# Side-chain replacements in a nanobody designed against Cmr5

Target, the CRISPR type III-B/RAMP module-associated protein Cmr5 from Dethiosulfovibrio: MTVTREQCFAQRAFKAVSDRIDGFGGSDRDKKLKEYKSFVRSFPALIQSCGLAQALAFAISKNHGDVVEDLMATLDHQGNSQDFQESVRTCQLRDYMRKSREAMDAAGWVKRYADGLIEDKE

Starting nanobody (VHH): QVQLQESGGGLVQAGSSLRLACAATGSSSSILAMGWYRQAPGKQRGMVAIILSDGTKKYADSVKGRFTISRDNAKNTVYLQMNSLKPEDTATYYCHAEGLGPGGSPSGVEDYWGQGTQVTVSS

Computed backbone of the complex, before any changes:
């Protein structure tokens, strides 16, 4: 009865994205869902190409703290976005590379469930 | 290799109920999510309901309160109870299953689809 890391990521990402969808409301719900989905779809590749520290900073600069929060939930990271970013900036290179690989996989699960749970509307 | 066998579709009047079932069989692999998508003529295939092996569920807004998804993990079977059916629910309903591939990464996930079962709701 062993649940793998990737199974944990899948379960947490599903819940995070589901909760995110339920949390958007009001007249701009469809716009917020579209923006969230669009950013999440590019986020794993951004981590891969630019590294975790730069990808996090870019997400914040684009008002996608929601994506960073959902990544953190998938990783089961305790603390707030600022603490997460600090841990990434201050860790040793070996740990940074491990964190970046884990974050890329976790972001992949967030992307997968955003694709599957968020309907495309026009 | 996972194979999906759907059952339970049909033609009913508005207000009626139907129950869809989908059994996954084949090579042993971890089945993560199972669920139902639907496609009406001229529209894109859209999510109806998804359930994970731990019982976490998600419904499309259009079916909340009317449809209930459930899962029997021992049989790898997913069910969709569709109540208070409307003509707008008319579509081909496809079973979907998500298999975790070797290595366990999200890029290695395999998507399996059933052949589809027709649900037609007349007014």
């Amino acid at each position: 009865m062993t649940v793998t890391r990737e199974q944990c990521f899948a379960q947490r990402a599903f819940k995070a994205v589901s909760d995110r969808i339920d949390g958007f409301g009001g007249s701009d719900r469809d716009k917020k869902l579209k923006e969230y989905k669009s950013f999440v779809r590019s986020f794993p590749a951004l981590i891969q190409s630019c590294g975790l520290a730069q990808a996090l900073a870019f997400a914040i600069s684009k008002n996608h703290g929601d994506v960073v929060e959902d990544l953190m939930a998938t990783l089961d990271h305790q603390g707030n976005s600022q603490d997460f970013q600090e841990s990434v900036r201050t860790c040793q290179l070996r740990d940074y590379m491990r964190k970046s690989r884990e974050a890329m996989d976790a972001a992949g699960w967030v992307k997968r469930y955003a694709d599957g749970l968020i309907e495309d509307k026009e | 290799q996972v194979q999906l066998q759907e059952s339970g579709g049909g033609l009913v009047q508005a207000g009626s109920s139907l129950r869809l079932a989908c059994a996954a069989t084949g090579s042993s692999s971890s089945i993560l999510a199972m669920g139902w998508y639907r496609q009406a003529p001229g529209k894109q295939r859209g999510m109806v309901a998804i359930i994970l092996s731990d019982g976490t569920k998600k419904y499309a807004d259009s079916v909340k309160g009317r449809f209930t998804i459930s899962r029997d993990n021992a049989k790898n079977t997913v069910y969709l109870q569709m109540n208070s059916l409307k003509p707008e629910d008319t579509a081909t309903y496809y079973c979907h299953a998500e298999g975790l591939g070797p290595g366990g990464s999200p890029s290695g996930v395999e998507d399996y689809w059933g052949q589809g079962t027709q649900v037609t709701v007349s007014s």

The site was largely helical, with target residues Glu6 to Asp22 forming one part and Asp105 to Leu117 another. Each chain was numbered sequentially, without an antibody scheme. All structures and binding effects were predicted by computation, and none was measured. Each mutant was compared with the parent sequence, meaning the best design at that point, and every replacement was in the binder.

## CDR2 and the flanking loops

The first mutant was p.Leu32Val + p.Leu52Tyr + p.Lys58Val. Leu32 in CDR1 had touched target Gln7 and Trp109. In CDR2, Leu52 had rested against target Gln11 and Phe14, while Lys58 had contacted target Phe14, Ile21 and Leu117 and formed a salt bridge with Asp22. The predicted effect was strongly negative. No reliable binding arrangement emerged, and no single replacement could be blamed.

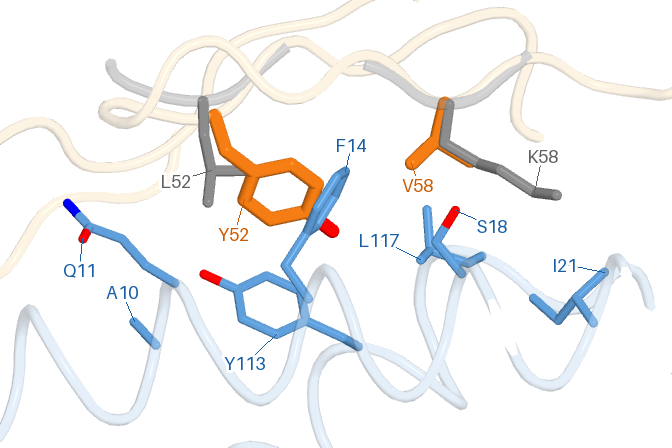
Replacements p.Lys58Val and p.Leu52Tyr overlaid on the parent pose, with old side chains gray, new ones orange and target residues, including Gln11, Phe14 and Ile21, blue. These views use one predicted model apiece and draw its polar contacts as dashes; the text goes by what most predictions agree on, which may be fewer bonds.

In p.Leu52Phe + p.Lys57Pro + p.Leu100Phe, the leucine beside target Gln11 and Phe14 changed along with Lys57, which had grazed target Phe14 and Ser18, and CDR3 Leu100, which had leaned on target Trp109. The combination was predicted to be highly deleterious. The complex could not be modelled with confidence, possibly because the rings crowded the interface or proline distorted CDR2.

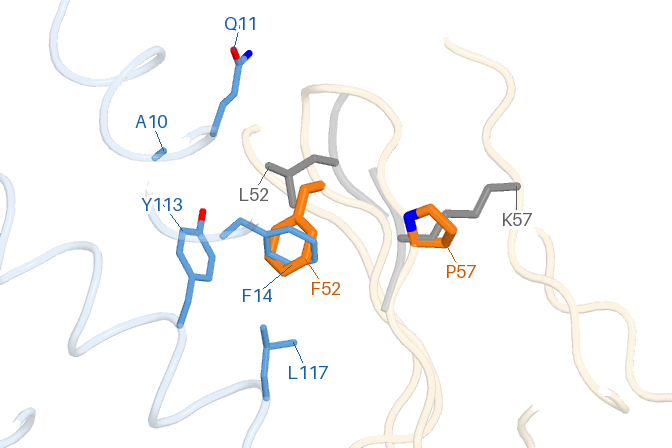
Replacements p.Leu52Phe and p.Lys57Pro on the parent pose, near target Gln11, Phe14 and Tyr113.

Mutant p.Lys57Val + p.Ser105Val + p.Val109Tyr altered two peripheral residues, Lys57 near target Phe14 and Ser18 and Ser105 near target Glu6 and Trp109, together with Val109, which had sat against target Trp109 and Arg112. A large negative effect was predicted. The binder's placement became uncertain, leaving the three contributions unresolved.

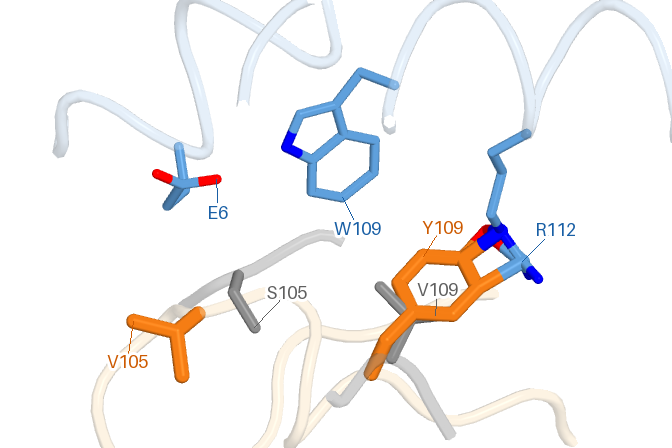
Replacements p.Val109Tyr and p.Ser105Val with target Glu6, Trp109 and Arg112.

## Around target Arg112 and Gln11

Replacement p.Glu98Gly removed a CDR3 side chain that had lain against target Arg112 and Tyr113, forming a salt bridge with the former and a hydrogen bond with the latter. It was predicted to be deleterious. Gly98 made no stable contact and the binder shifted: Leu32 traded target Trp109 for Gln11, Leu100 reached target Ala10 and Gln11, and Leu52 and Thr56 left target Gln11 and Phe14, respectively. The glutamate probably helped fix the binder's orientation.

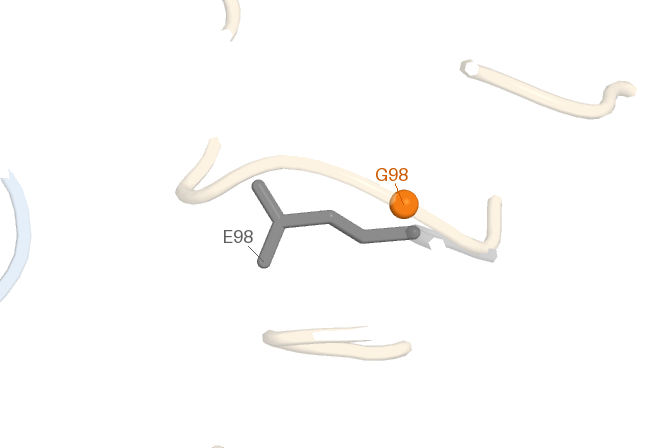
Replacement p.Glu98Gly with the parent binder overlaid on the new pose and no target residue near enough to draw.

CDR2 Asp54, which had contacted target Gln11, was lengthened and neutralized in p.Asp54Gln. The predicted effect was negative. Gln54 touched the same residue, so the contacts did not explain the decline.

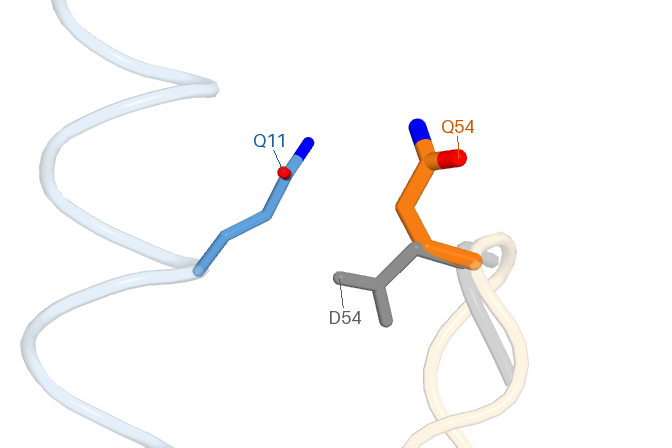
Replacement p.Asp54Gln beside target Gln11.

With p.Leu52His, an imidazole replaced the aliphatic side chain against target Gln11 and Phe14. This mutant was predicted to be severely deleterious and yielded no dependable complex. A rigid, polar ring was probably a poor substitute for leucine against the nonpolar surface of target Phe14.

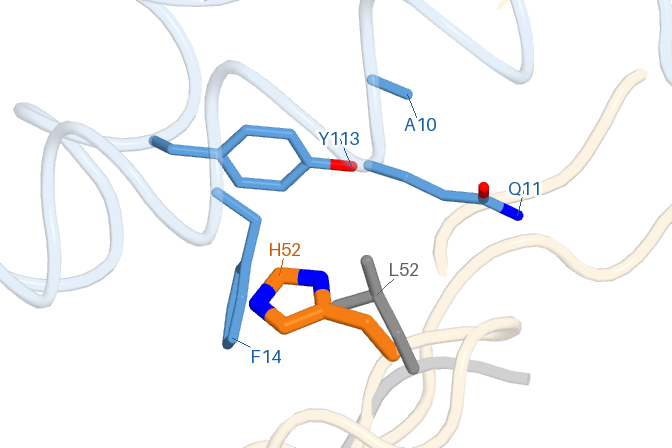
Replacement p.Leu52His on the parent pose, with target Ala10, Gln11, Phe14 and Tyr113.

Replacement p.Glu98Arg reversed the charge of the residue paired with target Arg112 and hydrogen-bonded to Tyr113. Its predicted effect was strongly negative, and the binder could no longer be placed reliably. Repulsion from target Arg112, perhaps with crowding, would explain why arginine fared worse than glycine.

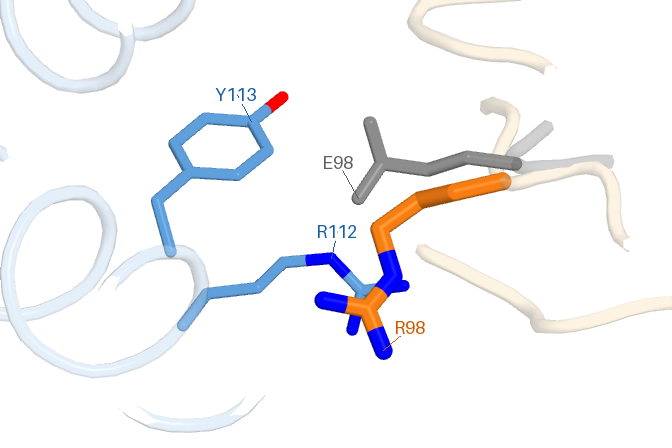
Replacement p.Glu98Arg on the parent pose, with target Arg112 and Tyr113.

## Around target Trp109 and Phe14

In p.Ser105Gly, CDR3 lost a side chain that had only brushed target Glu6 and Trp109. The change was predicted to be beneficial and entered the parent sequence. Gly105 remained peripheral, lightly touching those residues and target Asp105. Binder Glu98 lost its close packing with target Arg112 but kept the salt bridge, and binder Pro106 lost contact with target Asp105. These contacts offered no clear explanation, although glycine may have eased the loop's backbone geometry.

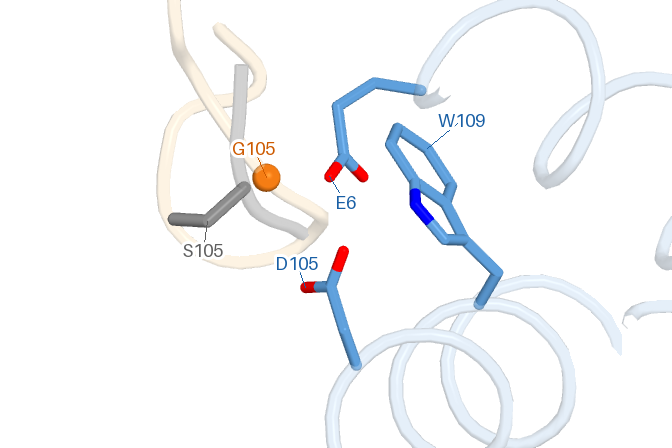
Replacement p.Ser105Gly with target Glu6, Asp105 and Trp109.

Mutant p.Leu52Gln placed a flexible amide where leucine had met target Gln11 and Phe14. The predicted effect was large and negative, with no credible bound arrangement. Together with the histidine result, this suggested that polarity was unwelcome here even without a rigid ring.

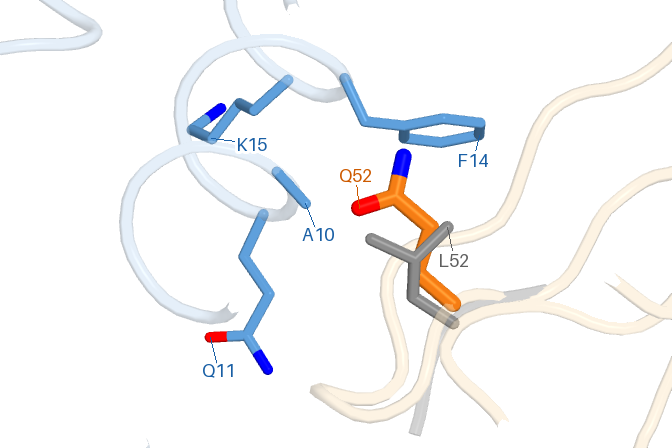
Replacement p.Leu52Gln on the parent pose, with target Ala10, Gln11, Phe14 and Lys15.

Next, p.Val109Tyr alone enlarged the CDR3 residue lying against target Trp109 and Arg112. It was predicted to be strongly deleterious. Tyr109 retained both partners, while binder Tyr37 gained a hydrogen bond to the backbone of target Gly116 and binder Asp54 parted from target Gln11. These distant changes suggested that accommodating the ring disturbed the fit elsewhere.

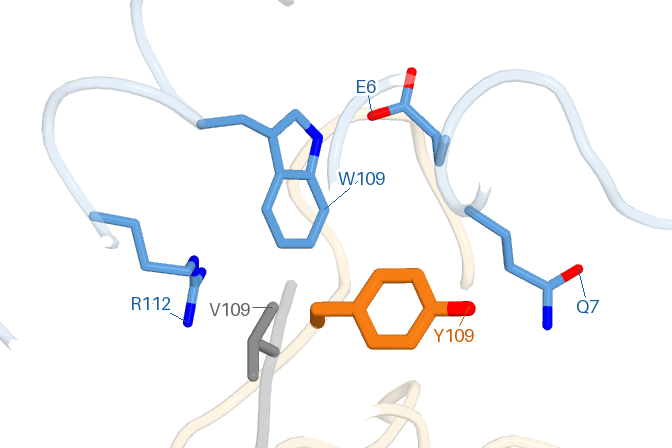
Replacement p.Val109Tyr with target Glu6, Gln7, Trp109 and Arg112.

## CDR2 along the Phe14 helix

Lys57 had made only glancing contact with target Phe14 and Ser18 before p.Lys57Thr shortened it and removed its charge. The replacement was predicted to be neutral and was not retained. Thr57 still skimmed target Phe14, and a hydrogen bond from binder Ser30 to target Gln7 disappeared. The lysine side chain apparently contributed little.

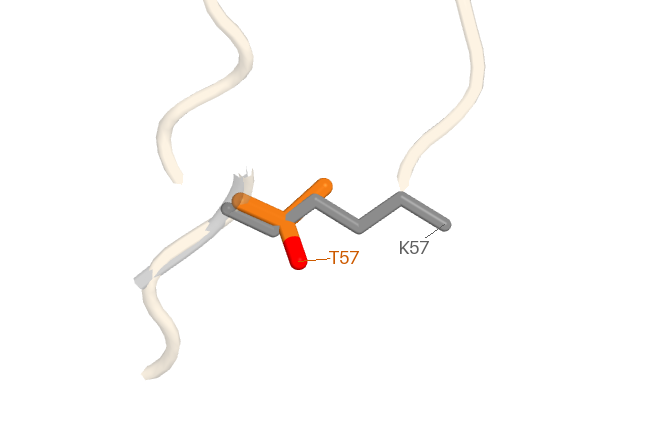
Replacement p.Lys57Thr, with no target residue close enough to be shown.

The adjacent p.Lys58His replaced the lysine that had contacted target Phe14, Ile21 and Leu117 and paired with Asp22. The predicted effect was positive, and this mutant became the parent sequence. His58 gave up the salt bridge but kept the three nonpolar partners, and it both touched and hydrogen-bonded to target Ser18. Binder Leu32 also reached target Ala10, while binder Met47 and Ile50 met target Leu117. A compact ring with a hydrogen-bonding edge may have allowed a closer fit that outweighed the lost charge pair.

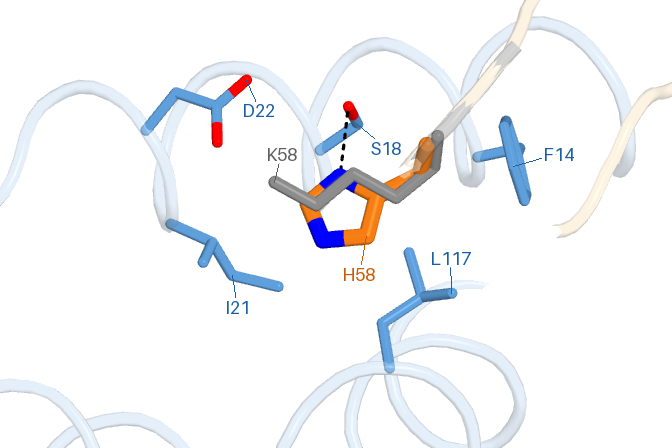
Replacement p.Lys58His with target Phe14, Ser18, Ile21, Asp22 and Leu117.

Three CDR2 residues changed in p.Leu52Met + p.Asp54Ala + p.Thr56Tyr. On the target, Leu52 had touched Gln11 and Phe14, Asp54 had touched Gln11, and Thr56 had touched Phe14 and Lys15. The set was predicted to be beneficial and was carried forward. All three positions kept their partners, with Met52 extending to target Tyr113 and Tyr56 to target Gln11. That glutamine gained hydrogen bonds with binder Ser53 and the backbones of Leu32 and Ala54, although binder Ile50 lost target Leu117. Better enclosure of target Gln11 was a plausible cause, but no replacement could be credited individually.

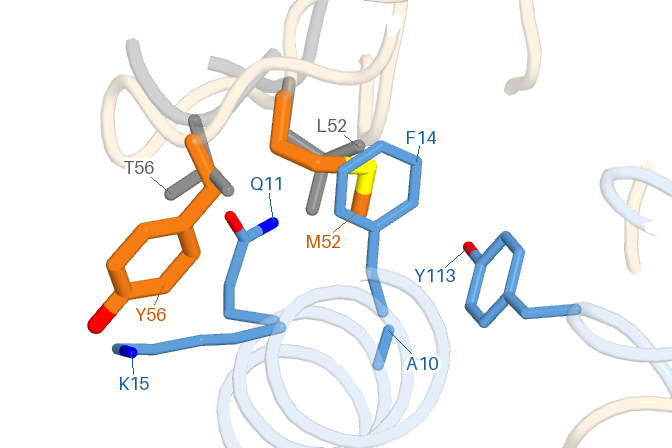
Replacements p.Leu52Met and p.Thr56Tyr with target Ala10, Gln11, Phe14, Lys15 and Tyr113.

## Loop contacts around target Gln7 and Ala10

Replacement p.Leu32Gly removed the CDR1 side chain that had rested on target Gln7, Ala10 and Trp109, at a residue whose backbone bonded to target Gln11. A strongly negative effect was predicted, and no trustworthy complex was obtained. Glycine probably left a nonpolar gap and loosened the backbone that supplied the hydrogen bond.

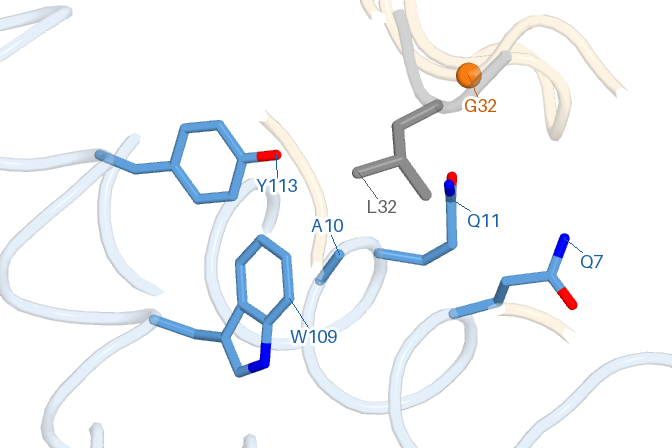
Replacement p.Leu32Gly on the parent pose, with target Gln7, Ala10, Gln11 and Trp109.

In p.Leu100Val, the CDR3 leucine contacting target Glu6 and Trp109 was shortened. The predicted effect was neutral, and the parent sequence was kept. Val100 only grazed target Gln7, and the backbone hydrogen bond from binder Leu32 to target Gln11 was lost. Neither that bond nor the full reach of Leu100 appeared essential.

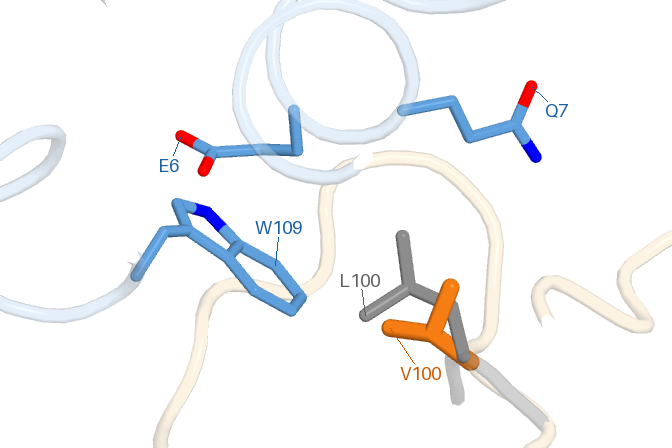
Replacement p.Leu100Val with target Glu6, Gln7 and Trp109.

Mutant p.Met52Phe + p.Gly104Leu + p.Asp111Tyr changed the methionine against target Gln11, Phe14 and Tyr113, a CDR3 glycine skirting target Glu6, and a CDR3 aspartate salt-bridged to target Arg112. It was predicted to be deleterious. Phe52 added contact with target Ala10, Leu104 stayed peripheral, and both Tyr111 and the backbone of binder Pro106 hydrogen-bonded to target Arg112. However, the Asp111 salt bridge was gone, as were the hydrogen bonds from binder Leu32, Ser53 and Ala54 to target Gln11. Either loss may have outweighed the gains, but the replacements were not separated.

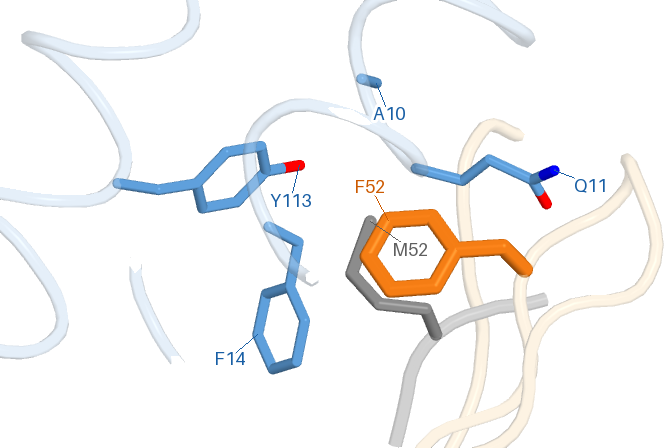
Replacement p.Met52Phe with target Ala10, Gln11, Phe14 and Tyr113.

## The interface as a whole

The best design carried p.Leu52Met + p.Asp54Ala + p.Thr56Tyr + p.Lys58His + p.Ser105Gly. Relative to the start, the predicted effect was strongly positive, and the interface was modelled with confidence.

Final sequence: QVQLQESGGGLVQAGSSLRLACAATGSSSSILAMGWYRQAPGKQRGMVAIIMSAGYKHYADSVKGRFTISRDNAKNTVYLQMNSLKPEDTATYYCHAEGLGPGGGPSGVEDYWGQGTQVTVSS

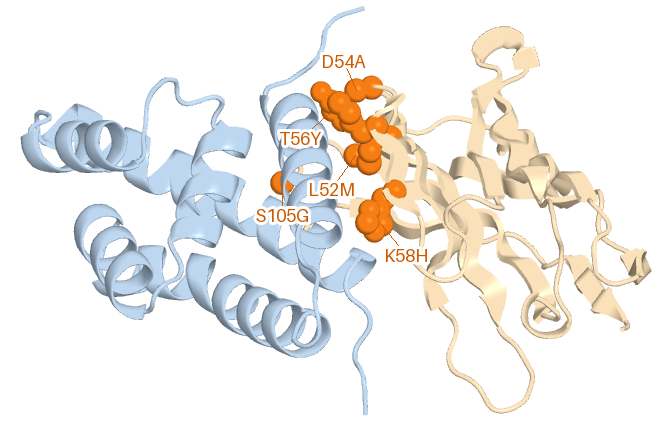
The final complex, with the target pale blue, the binder pale orange and side chains that differ from the start as orange spheres.

Along the target helix bearing Gln11 and Phe14, the predictions favored nonpolar packing bordered by hydrogen bonds. Binder position 32 was best served by leucine, and position 52 by leucine or, alongside Ala54 and Tyr56, methionine. Histidine was preferred to lysine at 58, where it bonded to target Ser18. Binder Met47 and Ile50 added packing, and framework Asp61 and Lys64 paired with target Arg29 and Asp22, although these four binder residues were never varied.

In CDR3, the predictions favored glutamate at 98 facing target Arg112 and Tyr113, compact valine at 109 against target Trp109, and glycine at 105. Support for an acid at 111 was less direct, while positions 57 and 100 tolerated threonine and valine, respectively. The replacements to avoid were glycine at 32, polar histidine or glutamine at 52, glutamine at 54, glycine or arginine at 98, and bulky tyrosine at 109. Phenylalanine and tyrosine at 52 also warranted caution, though they appeared only in combinations.